Mutating a nanobody against Campylobacter jejuni FliW

The starting design is a 113-residue nanobody (VHH), and its target is the flagellar assembly factor FliW from Campylobacter jejuni. All structures and binding effects described here are computed by a model, not measured. Residues are numbered sequentially along each chain, without an antibody numbering scheme.

Target sequence: MTLAVKCPILGFEETKNMEFSTIDEVFVRLKSLDGKDFSFVLINPYLIRPDYEFDIPTYYQELLSLTPESNMKIFNIVAIAKSIEESTVNFLAPVVINLDNNTMVQVILDTVNYPDFFQADQIANYIKK

Starting design: DVQLQASGGGSVQAGGSLRLSCVASQNLSPNTKMGWYRQVPGSQRERVALILESIIDYAGSVEGRFTISRDNAKNSIYLQMNNLKPEDSAVYYCRAHPYRDYWGQGTQVTVSS

This is the structural model for those sequences.
Amino acid sequence: MTLAVKCPILGFEETKNMEFSTIDEVFVRLKSLDGKDFSFVLINPYLIRPDYEFDIPTYYQELLSLTPESNMKIFNIVAIAKSIEESTVNFLAPVVINLDNNTMVQVILDTVNYPDFFQADQIANYIKK
Amino acid sequence: DVQLQASGGGSVQAGGSLRLSCVASQNLSPNTKMGWYRQVPGSQRERVALILESIIDYAGSVEGRFTISRDNAKNSIYLQMNNLKPEDSAVYYCRAHPYRDYWGQGTQVTVSS
Repeated sequence: MTLAVKCPILGFEETKNMEFSTIDEVFVRLKSLDGKDFSFVLINPYLIRPDYEFDIPTYYQELLSLTPESNMKIFNIVAIAKSIEESTVNFLAPVVINLDNNTMVQVILDTVNYPDFFQADQIANYIKK
Repeated sequence: DVQLQASGGGSVQAGGSLRLSCVASQNLSPNTKMGWYRQVPGSQRERVALILESIIDYAGSVEGRFTISRDNAKNSIYLQMNNLKPEDSAVYYCRAHPYRDYWGQGTQVTVSS
């Protein structure tokens, strides 16, 4: 499905539309439909980090027209390495999607408020031993 | 504004059971993170159980004794508490986090030995 980008994505500021698709039960894909030709692989963060949580700043809530009833999804960009365990997740820049109006933003979180969130955090850190 | 109403607390002897209920004042998306927390006076509020879609997480101290469940049609979550211990005595709060925190007023659970 097609999502409207409501705030410029860092490094891809000319992309206004992205195609969302499911890869499997863990990963999803966002592919650019305009601007540069690129795609992201993203993970549902709650599968590996159940306590992952942040408040969405009001600016982004307004851009997405969020209400408590909104069908909202959160995904985090994955930098793929040679294995899933060595791949990293950007927990500081979650992608928030409102499925009711097919809009999305990348939320940039403040490291002062989220000192345990990292932009390149290995998935291995969240696998049960 | 979302308001959360928690109920089902009370006094019970050790080994007993209680079932807590939390009802939201308006429809919440099924993928809203919800959960139960508890607080003993003089301590920080601690997580008891969380539910997000099919993902469930329990504090180690309650795993195997407590069960969280969700009824989206009734905008409700529940906490079935079995084999209660005196250390489970606390005020239990329900919480919803669609994109920010909403907290219930709490319900007192008292477990006597």

The nanobody sits on a surface made mostly of loops. Its CDR1 runs along target residues Pro68 to Met72, and Lys33 reaches across to the target loop from Pro50 to Glu53. CDR2 rests on the target's helical Tyr46 and Leu47 and on nearby Pro50. CDR3 meets target Glu53 and Asp55 and extends toward Ile56, Gln61 and Pro68. Both chains have a Glu53, and the binder's pairs with target Lys73. Each design below is made from the running best and compared with it.

The first design carries Lys33Leu in CDR1 and is predicted to bind far more weakly. The lysine packs against target Tyr46, hydrogen bonds to the backbone of target Pro50 and Tyr52, and forms a salt bridge with target Glu53. Leucine can offer neither the hydrogen bonds nor the charge, and the model no longer places the nanobody with confidence. This suggests that the lysine's amino group anchors the complex. The starting design remains the running best.

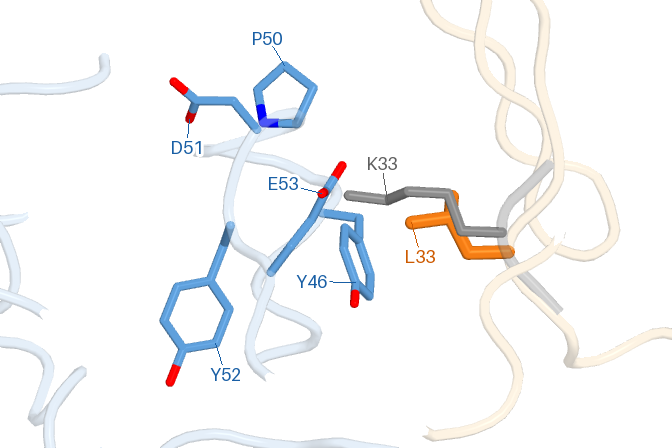
Lys33Leu beside target Tyr46 and Pro50 to Glu53, with the old side chain gray, the new one orange and target residues blue. Only one of the repeated predictions is pictured each time, with dashes for its possible hydrogen bonds; the discussion ignores those that don't recur across predictions.

Asp57Glu in CDR2, together with Pro98Leu in CDR3, is expected to enhance affinity. The aspartate rests against target Pro50, while the glutamate only grazes it. Leu98 keeps the proline's contact with target Pro68 and also reaches Met72, although binder Tyr99 slips off Pro68. A longer nonpolar side chain suits that proline and methionine, which makes Leu98 a plausible source of the gain, but neither mutation is tested alone. Both are carried forward in the new running best.

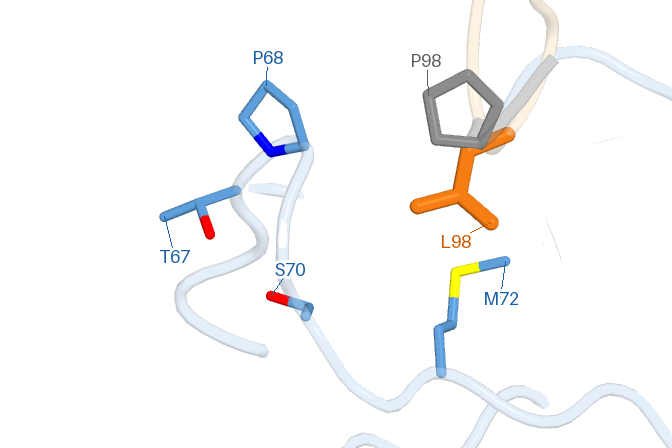
Pro98Leu with target Thr67, Pro68, Ser70 and Met72.

With Thr32Trp in CDR1, predicted binding is essentially unchanged. The threonine hardly meets target Pro68, whereas tryptophan packs against it and hydrogen bonds to its backbone. Binder Tyr99 picks up target Met72, but Leu98 loses Pro68. The large ring may simply take over surface that was already covered, and it is not kept.

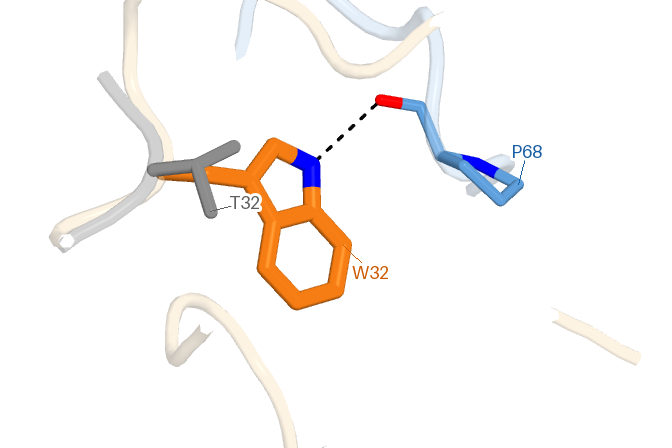
Thr32Trp with target Pro68.

The next design pairs Leu52Asp in CDR2 with Arg95Leu in CDR3, and predicted binding is much weaker. Asp52 still lies against target Tyr46, but it puts a carboxylate where a nonpolar side chain met the aromatic ring. Leu95 gives up the arginine's salt bridge to target Glu53. Elsewhere, binder Ser29 loses its hold on target Pro68 to Ser70, while binder Leu50 gains packing on target Tyr46 and Pro50. Either mutation could be costly, and both are dropped.

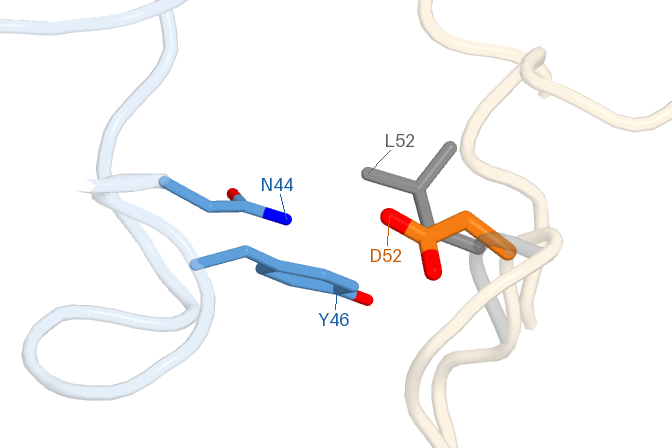
Leu52Asp with target Asn44 and Tyr46, the old binder laid onto the new pose.

Ser29Thr in CDR1 is predicted to be harmful. In the running best, the serine makes a main-chain hydrogen bond with target Pro68, packs against Glu69 and hydrogen bonds to the backbone of Ser70. Threonine also has a hydroxyl, yet it only brushes target Glu69 to Asn71. Its branch next to the backbone may fit poorly against this loop. Added packing from binder Gln26 and Tyr99 does not compensate, so the serine stays.

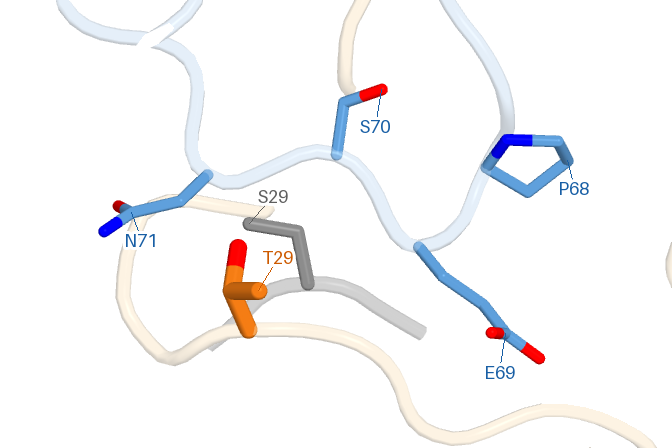
Ser29Thr with target Pro68, Glu69, Ser70 and Asn71.

Asp101Gly in CDR3 gives a design that is predicted to bind more tightly. The aspartate sits close to target Glu53, placing one negative charge near another. Glycine removes that charge and makes only a glancing contact with target Asp55. Binder Lys33 now packs against target Glu53, and binder Tyr99 regains Pro68. Relief of repulsion is the likely explanation, though glycine's flexibility may also help the loop settle. This design becomes the running best.

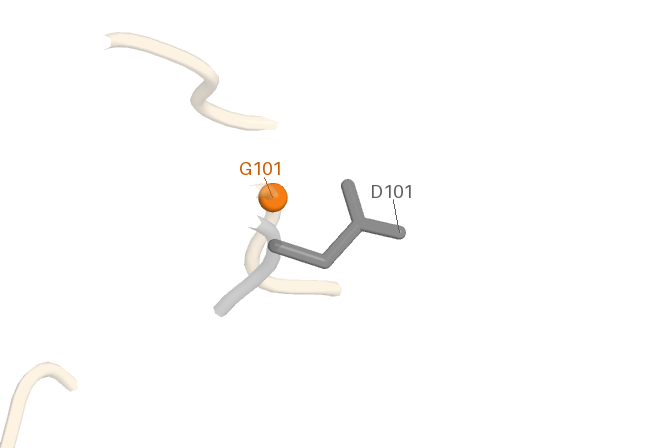
Asp101Gly, with no target residue close enough to be drawn.

Leu28Gly in CDR1 is expected to reduce affinity. The leucine only skims target Pro68 and Glu69, and glycine still skims Pro68, so direct contact explains little. However, neighboring binder Asn27 loses its packing on Glu69. A side chain at position 28 may help hold CDR1 in shape, and the leucine is retained.

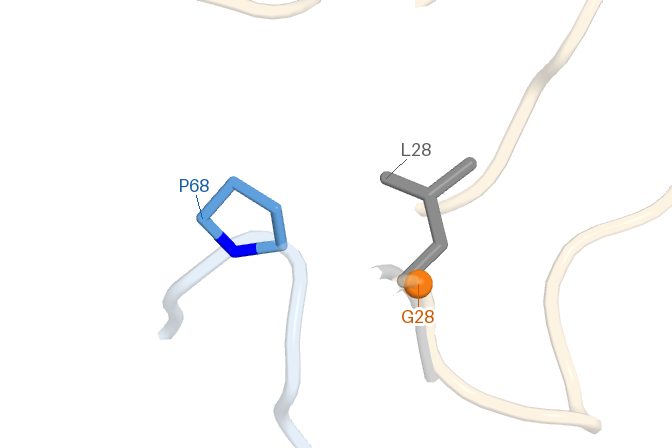
Leu28Gly with target Pro68.

Predicted binding is far weaker with Tyr99Glu in CDR3. The tyrosine packs against target Ile56, Gln61, Leu66, Thr67 and Pro68, and its backbone hydrogen bonds to that of Ile56. Glutamate preserves the backbone bond but packs only on Gln61. Binder Ser29 and Asn31 also lose some of their contacts with the target. A charged side chain appears to be a poor replacement for a broad ring in this largely nonpolar pocket, and the mutation is discarded.

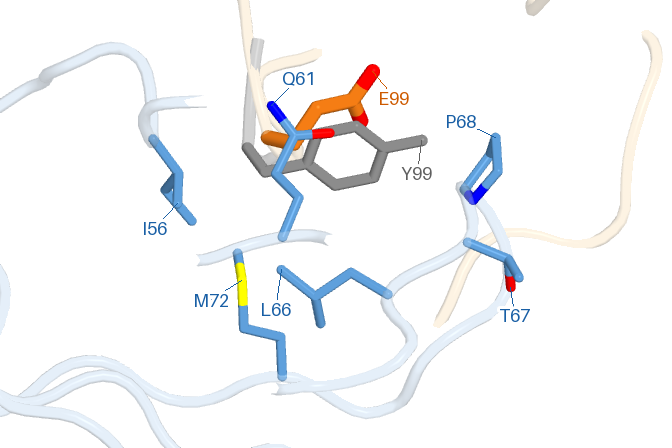
Tyr99Glu with target Ile56, Gln61, Leu66, Thr67, Pro68 and Met72.

Leu50Phe in CDR2 combined with Tyr99Ile in CDR3 is predicted to bind more weakly. Phe50 packs against target Pro50, which the leucine only approaches, and binder Arg100 gains contact with target Asp55. Ile99 keeps the backbone bond and still meets target Gln61, Leu66 and Thr67, but no longer packs on Ile56 or Pro68. Nonpolar character may not be enough without the ring's reach, although Phe50 could share in the loss. Neither is kept.

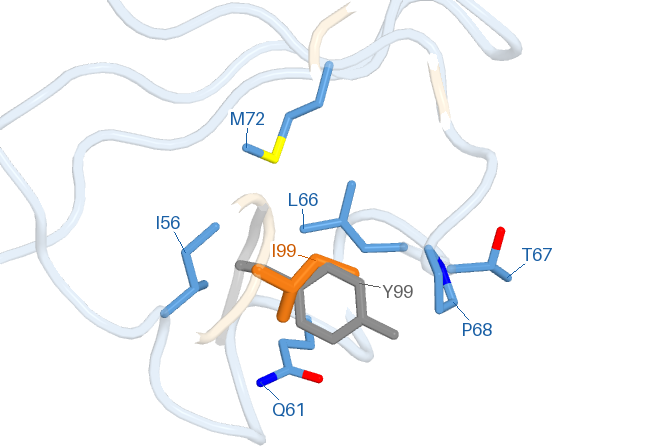
Tyr99Ile with target Ile56, Gln61, Leu66, Thr67, Pro68 and Met72.

Ser29Arg in CDR1 is predicted to be harmless, with no clear gain. Arginine trades the serine's contacts with target Pro68 to Ser70 for packing on Asn71. Binder Asn31 now hydrogen bonds to the Ser70 backbone, and binder Asn27 leaves Glu69. The serine's hydrogen bonds therefore seem replaceable, perhaps because arginine, unlike threonine, is unbranched near the backbone and can find another contact. The running best is unchanged.

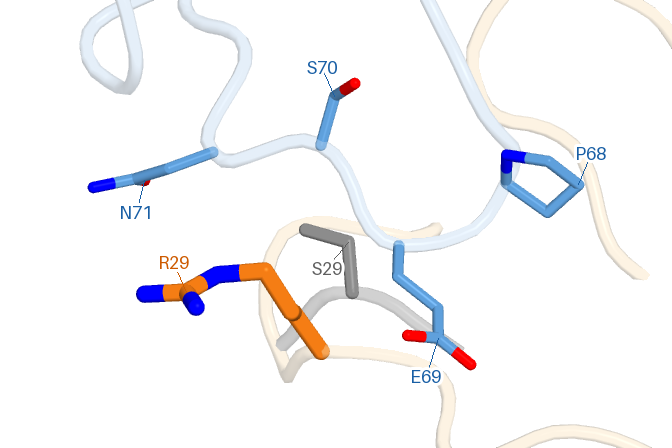
Ser29Arg with target Pro68, Glu69, Ser70 and Asn71.

When Ser29Arg is combined with Leu98Phe in CDR3, predicted binding is weaker. Here the arginine lies along target Glu69, Ser70 and Asn71, again without the serine's hydrogen bonds. Phe98 keeps target Pro68 but loses Met72. Since Ser29Arg alone makes little difference, the phenylalanine is the likelier cause, its rigid ring perhaps unable to fit against both residues as leucine does. The pair is set aside.

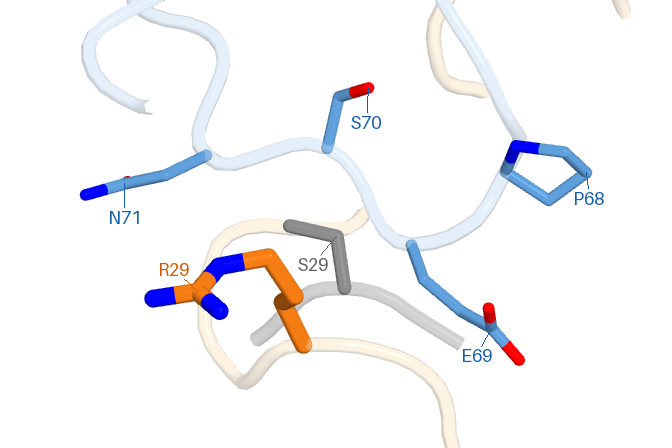
Ser29Arg, in the design that also carries Leu98Phe, with target Pro68 to Asn71.

Leu28Ile in CDR1 with Glu53Asp in CDR2 leaves predicted affinity about where it was. Isoleucine, like leucine, sits at the fringe of target Pro68 and Glu69. The shorter Asp53 loses the salt bridge to target Lys73 and makes no lasting contact. Meanwhile, binder Asn31 hydrogen bonds to target Asn71, and framework Arg47 meets target Asp51. The salt bridge may contribute little, or these gains may offset its loss. Neither mutation is carried forward.

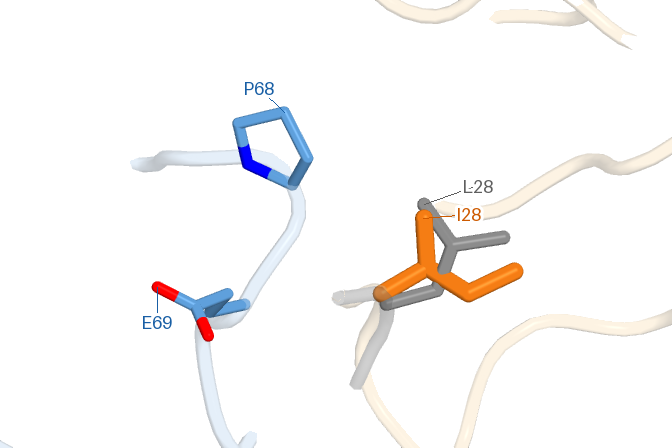
Leu28Ile with target Pro68 and Glu69.

Leu28Phe in CDR1 plus Leu98Glu in CDR3 is expected to reduce affinity sharply. Phe28 gains packing on target Pro68, while Glu98 loses it and keeps only Met72. Binder Ser29 leaves target Glu69, and the hydrogen bonding of binder Asn31 shifts from the Met72 backbone to Asn71 and Lys73. A carboxylate against the nonpolar methionine is a plausible penalty, but the effect of Phe28 cannot be separated from it. Both leucines stay.

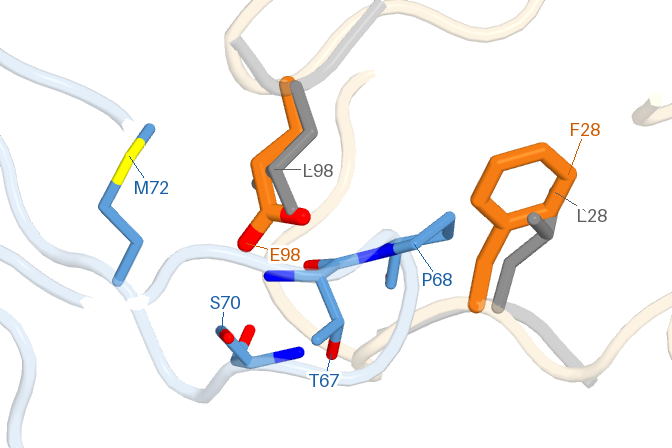
Leu98Glu and Leu28Phe with target Thr67, Pro68, Ser70 and Met72.

Tyr99Asp in CDR3 is predicted to be very harmful. As with glutamate, the backbone bond to target Ile56 survives, but of the tyrosine's packing partners only Gln61 remains. Binder Asn27 and Ser29 also lose contacts at target Pro68 and Glu69. The agreement between the acidic variants suggests that the backbone bond cannot make up for a poorly filled pocket. Tyrosine is retained.

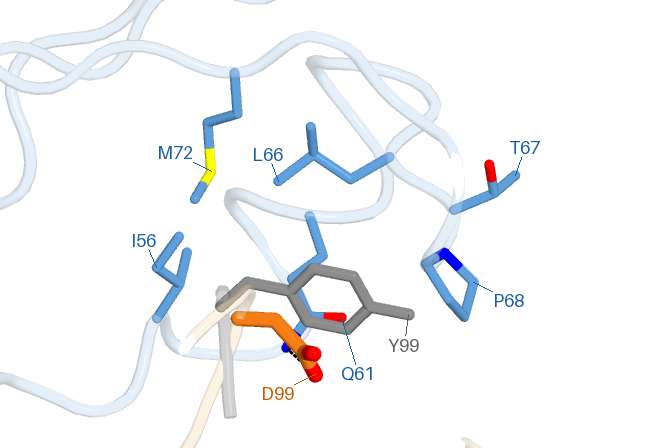
Tyr99Asp with target Ile56, Gln61, Leu66, Thr67, Pro68 and Met72.

With Leu52Ile in CDR2, predicted binding is stronger. Both side chains pack against target Tyr46, so the direct contact does not explain the difference. Around it, binder Leu50 settles onto target Pro50, binder Glu53 hydrogen bonds to target Asn44, and binder Asn31 hydrogen bonds to target Asn71. Moving the branch closer to the backbone may seat CDR2 better while keeping a nonpolar face toward the tyrosine. This is the new running best.

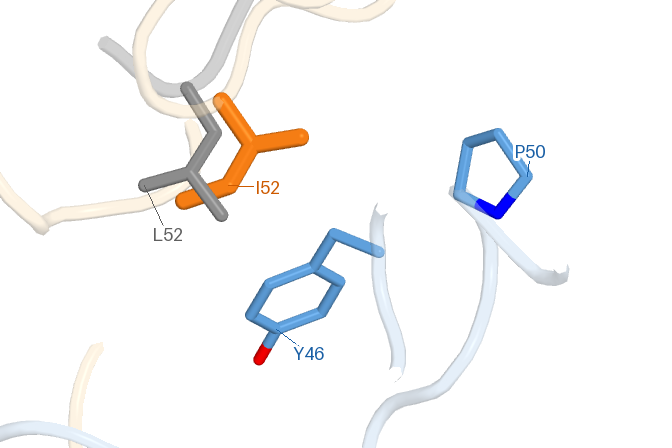
Leu52Ile with target Tyr46 and Pro50.

A design with Tyr99His and Arg100Lys, both in CDR3, is predicted to bind more weakly. Histidine keeps the backbone bond and most of the tyrosine's packing, but misses target Leu66. Lysine, like arginine, makes only slight contact with target Asp55. Binder Gln26 gains a hydrogen bond to target Glu69, while Asn27 and Ser29 lose their packing there and binder Glu53 lets go of target Asn44. The smaller, more polar ring is a reasonable suspect, though it is not tested alone. Neither mutation is kept.

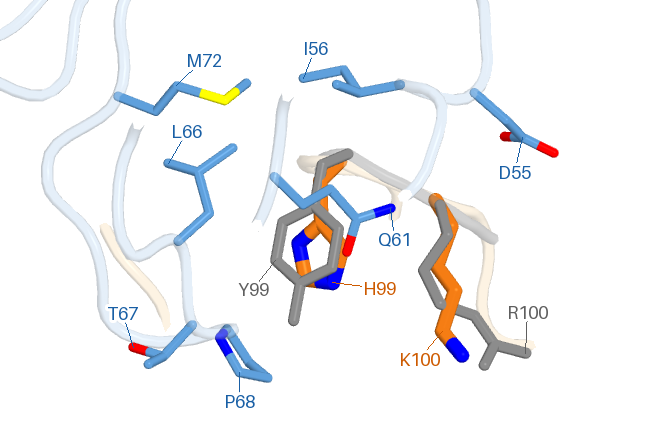
Tyr99His and Arg100Lys with target Asp55, Ile56, Gln61, Leu66, Thr67, Pro68 and Met72.

The best design overall carries Leu52Ile, Asp57Glu, Pro98Leu and Asp101Gly. It is predicted to bind far more tightly than the starting design, and its interface is modelled with confidence.

Final design: DVQLQASGGGSVQAGGSLRLSCVASQNLSPNTKMGWYRQVPGSQRERVALIIESIIEYAGSVEGRFTISRDNAKNSIYLQMNNLKPEDSAVYYCRAHLYRGYWGQGTQVTVSS

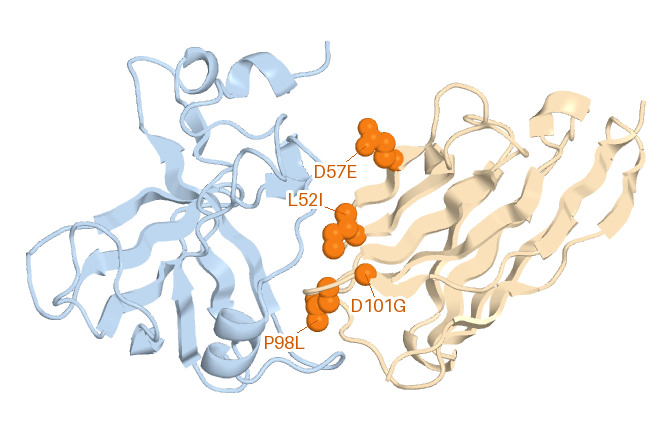
The whole final complex, with the target pale blue, the binder pale orange and the side chains that differ from the start as orange spheres.

Against FliW, the predictions favor positive charge facing the target's acidic loop around Asp51, Glu53 and Asp55. Binder Lys33 has the clearest support, pairing with target Glu53 and hydrogen bonding to the loop's backbone. In the final design, Arg95 and framework Arg47 add salt bridges, and His97 hydrogen bonds to target Asp55. Binder position 101 does better with glycine than with an acid near target Glu53.

The predictions also favor well-fitted packing on the neighboring patches: tyrosine at binder position 99 in the pocket between target Ile56 and Pro68, leucine at 98 across target Pro68 and Met72, and isoleucine at 52 against target Tyr46. Along the target loop from Pro68 to Asn71, binder position 29 accepts serine or arginine but fares worse with threonine, and position 28 prefers leucine to glycine. The changes to avoid most are removing the charge at 33 and placing an acid at 99. Acids at 52 and 98 and the loss of Arg95 are also suspect, though each appears only alongside another mutation.